The target was a bacterial YybH family protein: MKEPLEGLSLYFQKRHVFIAAFCWIFINPVSAENILAQSSEQQIRAVREASNAALKALDEEANSEFLTDDVLITTGNGTLISGKDKLRDYIADASDAQPMYWVRTPDEIIVNDVRGLAWEAGVWHGYHADDINGETSVFHGNYAAQWIRKSGEWKIQSQLFVTLN

The starting nanobody, numbered sequentially along its chain, was: QVQLVESGGGLVQSGDSLRLSCTASGRSIGDLILGWYRQAPGKRRELVADISSGGSTNYADSVKGRFTISRDNTKDTVYLQMNSLKPEDTAVYYCNAVDPDRMVDYWGKGTQVTVSS

Co-folded model of the target and the binder:
């Protein structure tokens, strides 16, 4: 498991703690804000960052841990993929190829905590592996994603990609 | 299995022309982004030219006006016409094909181009 989501480790590097109302006044408001900043949106952003890192490392197994087993994906050229097994098969069909990676950058994340669901939308850029051409993207597009909270963890339940250029 | 095979490289004089060819086997190229990259000793591999599935082209500034990329999908082949060659064009030239749907690419083994002054 590469680059696990460790909210507390990230939180600790920013030096934050509990009991916000009272501690803010007298001890350390930065610590209290870190505890409060572990919102569902921030958890989702952390998972997206870990997913981007896994893809850049070409670690498909690590990235698959951020998806539900029944994830639905519409690829940038319109191919429909249903479930992790089909995604693995789709990737394996190009086993003689060099993997590329892409980076998703969210423009917005909107959370419904009562339902345990979230909306993400943004842009993505695709790159050659390694440091070819100074890390200039080869192609890009838009994406949207639906997130679901299962067993206390946010996972990607569906993603839609459109290649625009 | 997809394979890309380059041909047409060699040793030429400054000012000469060469035409590189790259033929794909194992897959039709119609949906792929095709490109030529080059690598001189001690430098990173850099884009020379690419051509989209729809025929739109992009060139490095150093080759604009001298090099022309083209594709023939019926022969599964991409070409690089290199005119007015300079010693600075000396490099190994690599064919590249990108599958944007699967987020993978394929590379040829390269062909040497050497331009003497």
């Amino acid at each position: 498991m590469k680059e696990p989501l460790e909210g507390l480790s990230l939180y600790f590097q920013k030096r934050h703690v509990f009991i916000a109302a009272f501690c803010w006044i007298f001890i350390n408001p930065v610590s209290a804000e870190n505890i409060l900043a572990q919102s569902s949106e921030q958890q989702i952003r952390a998972v997206r960052e870990a997913s981007n890192a896994a893809l850049k490392a070409l670690d498909e197994e690590a990235n698959s841990e951020f998806l539900t087993d029944d994830v639905l994906i519409t690829t940038g050229n319109g191919t429909l993929i249903s479930g992790k097994d089909k995604l693995r098969d789709y990737i394996a069909d190009a086993s003689d190829a060099q993997p590329m990676y892409w980076v998703r950058t969210p423009d917005e994340i909107i959370v419904n905590d009562v339902r345990g669901l979230a909306w993400e939308a943004g842009v993505w850029h695709g790159y050659h592996a390694d440091d070819i051409n100074g890390e200039t993207s080869v192609f890009h597009g838009n994406y949207a994603a639906q997130w679901i909270r299962k067993s206390g963890e946010w996972k990607i339940q569906s993603q839609l990609f459109v290649t625009l250029n | 299995q997809v394979q890309l095979v380059e041909s047409g490289g060699g040793l030429v004089q400054s000012g000469d022309s060469l035409r590189l060819s790259c033929t794909a086997s194992g897959r039709s190229i119609g949906d792929l982004i095709l490109g030529w990259y080059r690598q001189a000793p001690g430098k990173r591999r850099e884009l020379v030219a690419d051509i989209s599935s729809g025929g739109s082209t992009n060139y490095a500034d150093s080759v604009k006006g001298r090099f022309t990329i083209s594709r023939d999908n019926t022969k599964d082949t991409v070409y690089l016409q290199m005119n007015s060659l300079k010693p600075e064009d000396t490099a190994v030239y690599y064919c590249n094909a990108v599958d944007p749907d699967r987020m993978v690419d394929y590379w040829g083994k390269g062909t040497q181009v050497t331009v003497s002054s």

All structures and binding outcomes described here were computed, not measured.

The first step, Y106->E in the nanobody's CDR3, ranked worse than the start. Neither design could be placed reliably on the target, so there were no contacts to explain the difference. The start remained the running best.

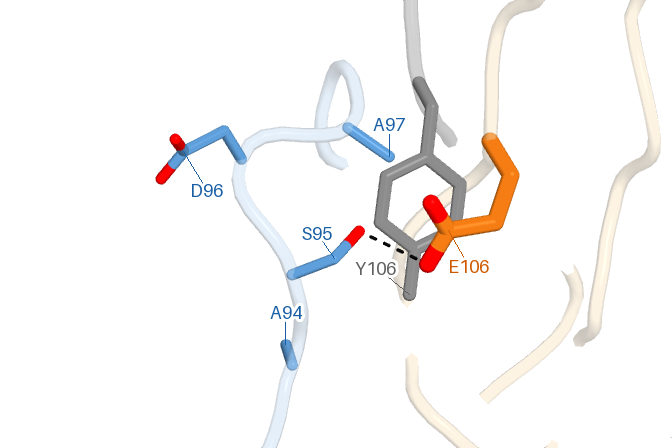
Y106->E near target A94, S95, D96 and A97, with the old side chain gray, the new one orange and target residues blue. Each close-up shows one of several predicted models, with close polar atoms joined by dashes; the discussion ignores those that don't recur across predictions.

D105->T, next door, ranked far better and became the running best. The nanobody now had a defined position, with T105 making a backbone-to-backbone hydrogen bond to target Q98 and resting against Q98, M100 and H128. Aspartate's charge, held close to the main chain, may have been awkward to bury there.

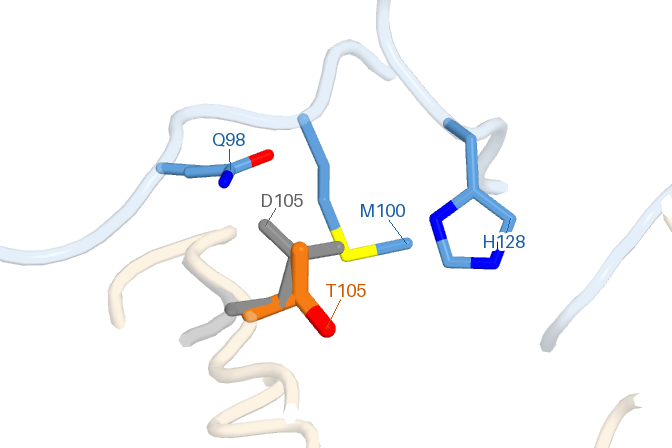
D105->T with target Q98, M100 and H128.

With R102->K in CDR3, predicted affinity was lower. Like arginine, lysine lay against target Y90 and A94 and hydrogen-bonded to the Y90 backbone. However, the salt bridge to target D93 disappeared, as did a bond from binder D101 to the backbone of target G76. Arginine's longer reach and broad, flat end probably suited this helix better.

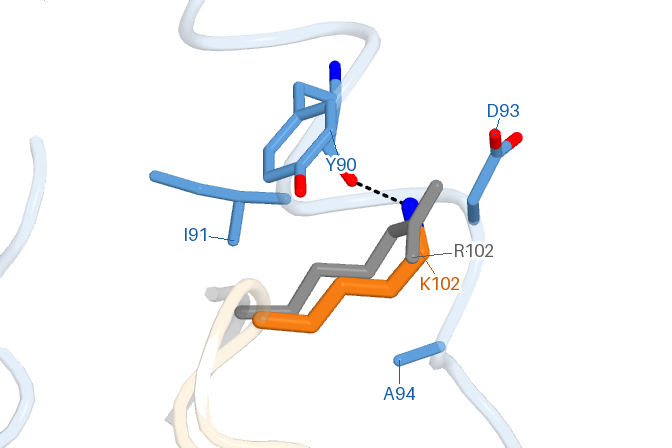
R102->K beside target Y90, I91, D93 and A94.

R102->S, at the same position, ranked far worse, and the model could no longer settle on a binding mode. Serine was presumably too short to replace arginine's contacts along the target helix.

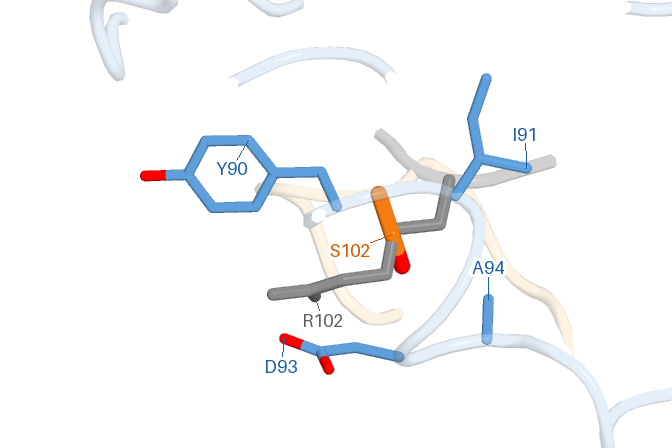
R102->S beside target Y90, I91, D93 and A94.

D101->E in CDR3 was predicted to be very harmful, leaving the placement uncertain. The aspartate had hydrogen-bonded to target T75 and Y90 and to the backbone of G76 and N77. Since glutamate kept the charge, its extra methylene was the likely problem in this close polar network.

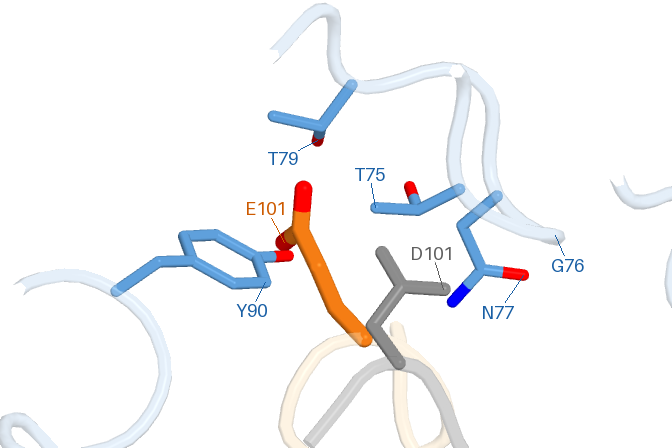
D101->E laid onto the earlier design's pose, with target T75, G76, N77, T79 and Y90.

Predicted affinity was much lower after V98->T in CDR3, and no dependable complex emerged. The valine had sat against target M100 and F139. Threonine has nearly the same shape, which suggested that this greasy patch disfavored a hydroxyl in place of a methyl.

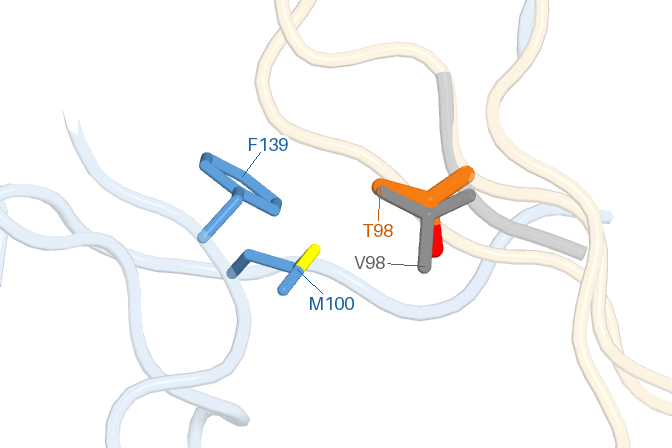
V98->T with target M100 and F139.

The next step, R102->A + V104->I, ranked far worse, with no convincing placement. Binder R102 had engaged target Y90, D93 and A94, while V104 had nestled among target A94, A97 and Q98. Given the serine result, losing arginine could have been enough, but isoleucine's effect was not isolated.

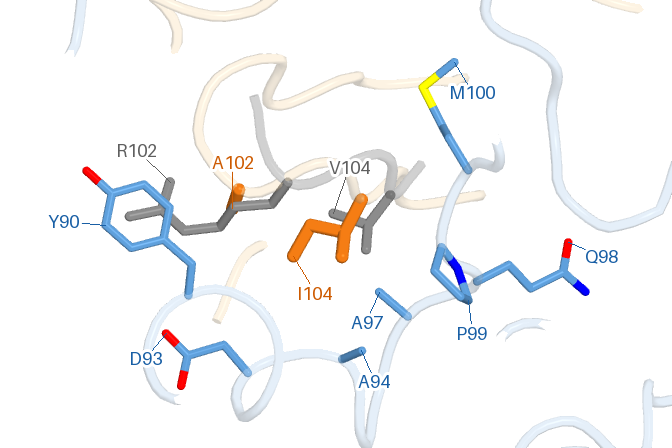
R102->A + V104->I with target Y90, D93, A94, A97, Q98, P99 and M100.

I33->L in CDR1 was predicted to be harmless, but brought no gain and was not kept. Both side chains touched target F139. Binder R45 and L47 gained hydrogen bonds from their backbones to target N133, while R102 lost its salt bridge to target D93. These shifts may have cancelled out, or each may have mattered little.

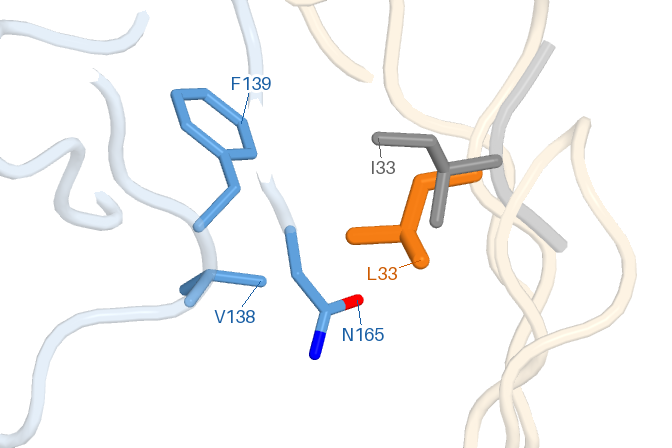
I33->L near target V138, F139 and N165.

Changing CDR1 and CDR3 together, I33->N + P100->N ranked worse. Binder N33 still met target F139, while position 100 traded contact with target T163 for W102 and W124. Polar amides may have been poor partners for these aromatic rings, though neither change could be blamed alone.

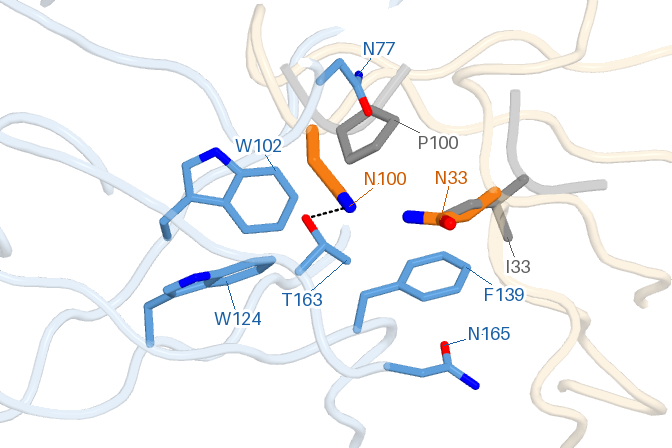
I33->N + P100->N with target N77, W102, W124, F139, T163 and N165.

T105->E gave higher predicted affinity and became the running best. Glutamate preserved the backbone pairing with target Q98 and the contacts with M100 and H128, and added a hydrogen bond to H128. The backbone of binder L47 also bonded to target N133. The original aspartate's trouble was therefore unlikely to be charge alone: a longer side chain apparently let the carboxylate reach a partner.

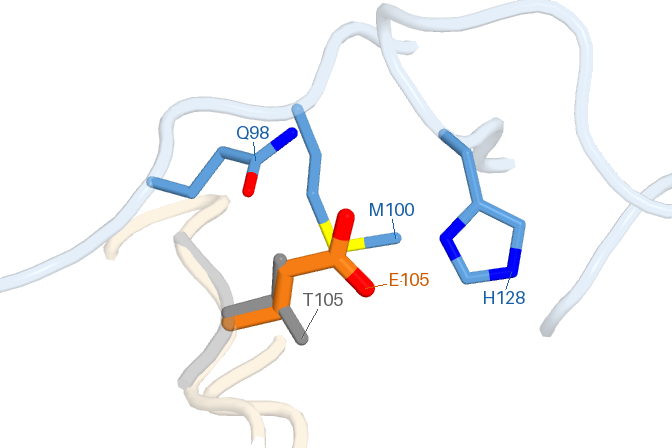
T105->E with target Q98, M100 and H128.

M103->P + E105->V was predicted to be severely harmful, and the binding mode became unclear. Binder M103 had paired its backbone with target M100 and leaned on Y101, W102 and F139. Proline lacks the amide hydrogen used in such pairing, and valine could not replace glutamate's bond to target H128. Either loss might have contributed.

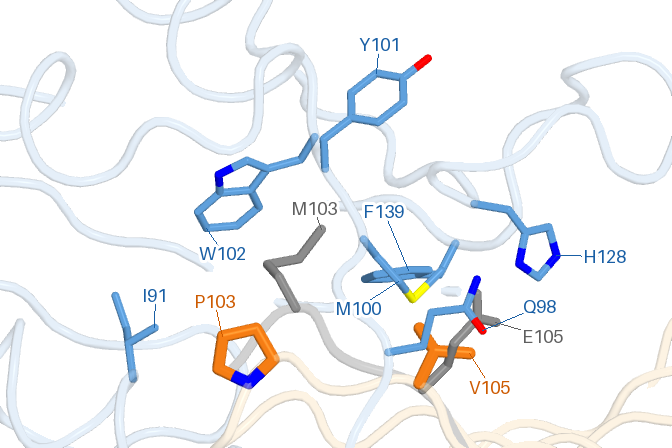
M103->P + E105->V laid onto the earlier design's pose, with target I91, Q98, M100, Y101, W102, H128 and F139.

P100->T left predicted affinity about the same and was not carried forward. Threonine retained proline's contact with target F139 but not T163, and binder R102 picked up a contact with target I91. The loop did not seem to depend on proline's rigidity.

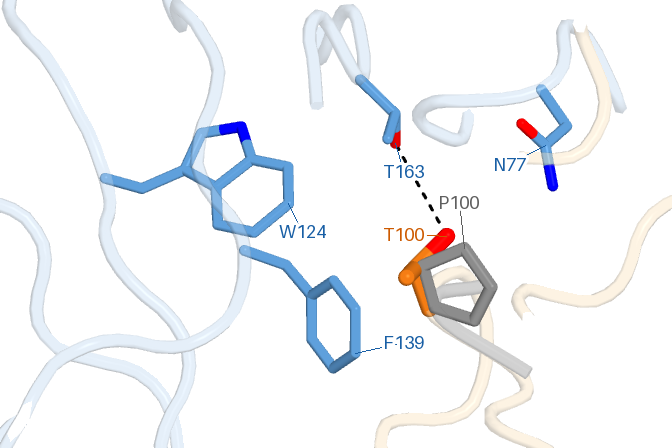
P100->T near target N77, W124, F139 and T163.

Y106->K ranked worse than the running best. The tyrosine had covered target D96 and A97, whereas lysine offered only a hydrogen bond to the D96 backbone. Binder V2, Y37 and R44 also lost their respective interactions with target D96, I132 and D131. Both charged replacements at 106 had now fared poorly, suggesting that the ring helped seat the nanobody.

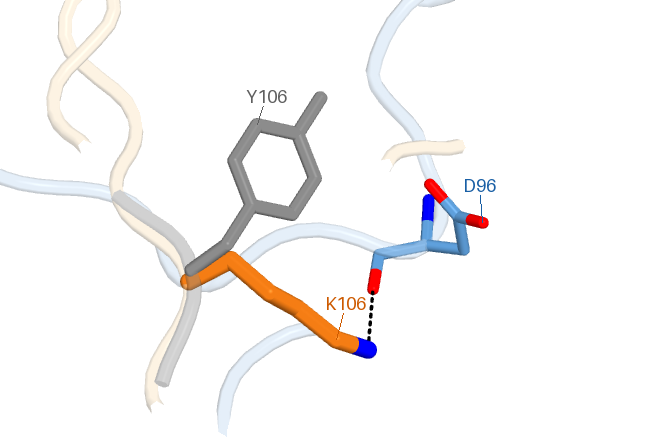
Y106->K with target D96, the old binder laid onto the new pose.

P100->T + D101->N made little difference to the ranking, and the running best stood. Binder T100 hydrogen-bonded to target N77. N101 kept the bonds to target T75, Y90 and the N77 backbone, gaining T79 but losing G76, and binder V2 lost its bond to target D96. At least alongside threonine, length seemed more important than charge at 101.

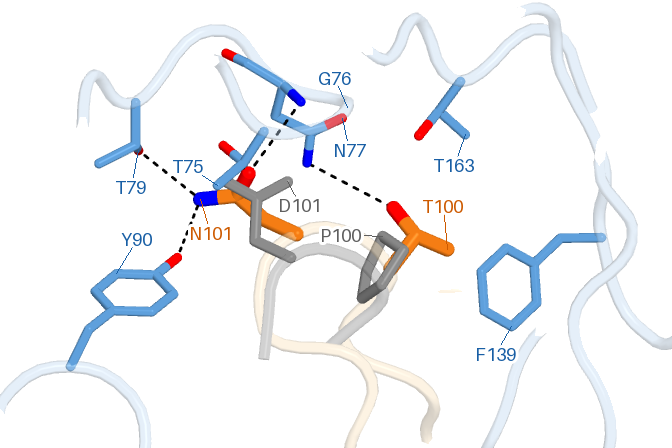
P100->T + D101->N with target T75, G76, N77, T79, Y90, F139 and T163.

V98->I + M103->F was predicted to be helpful, and both changes were kept. Isoleucine reached target V138 as well as M100 and F139. Phenylalanine held the backbone pairing with target M100 and the contacts with W102 and F139, while exchanging Y101 for W124. Fuller coverage of this hydrophobic surface plausibly outweighed the lost bond between binder V2 and target D96, although neither change was tested alone.

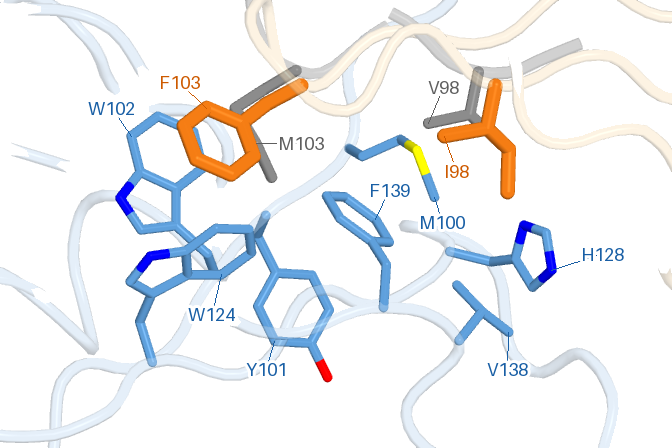
V98->I + M103->F with target M100, Y101, W102, W124, H128, V138 and F139.

The best design overall carried V98->I + M103->F + D105->E, ranked far better than the start and had a confidently predicted interface: QVQLVESGGGLVQSGDSLRLSCTASGRSIGDLILGWYRQAPGKRRELVADISSGGSTNYADSVKGRFTISRDNTKDTVYLQMNSLKPEDTAVYYCNAIDPDRFVEYWGKGTQVTVSS

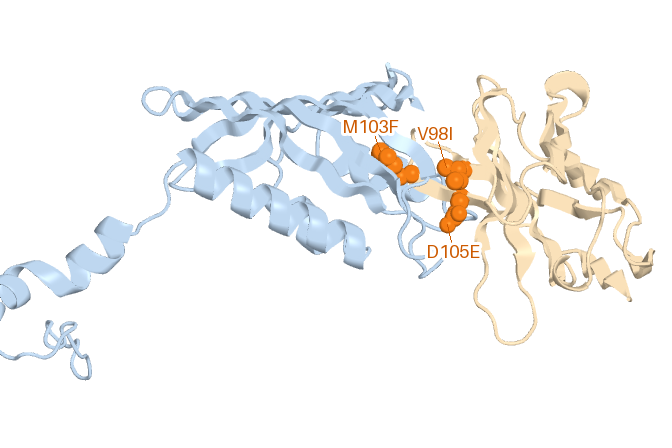
The final complex, with the target pale blue, the binder pale orange and side chains that differ from the start as orange spheres.

Against this target, the predictions favored an interface carried by CDR3, with the backbones of binder positions 103 and 105 paired to target M100 and Q98. They preferred substantial hydrophobic side chains at 98 and 103, best as isoleucine and phenylalanine together, over the target surface around M100, W102, W124 and F139. At 105 they favored glutamate, long enough to hydrogen-bond to target H128, and at 101 a short polar residue beside the target's N77 loop. Arginine was the best residue tried at 102, against target Y90, although its D93 salt bridge was absent from the final model. Tyrosine was preferred at 106, while binder V104 and framework residues Y37, R44 and W107 supplied further contacts.

The predictions tolerated leucine at binder position 33 and threonine at 100, but not asparagine at both. They argued against a polar residue at 98, a longer acid at 101, a shorter side chain at 102, aspartate at 105 and either charge at 106. Proline at 103, tried only in combination, also looked like one to avoid.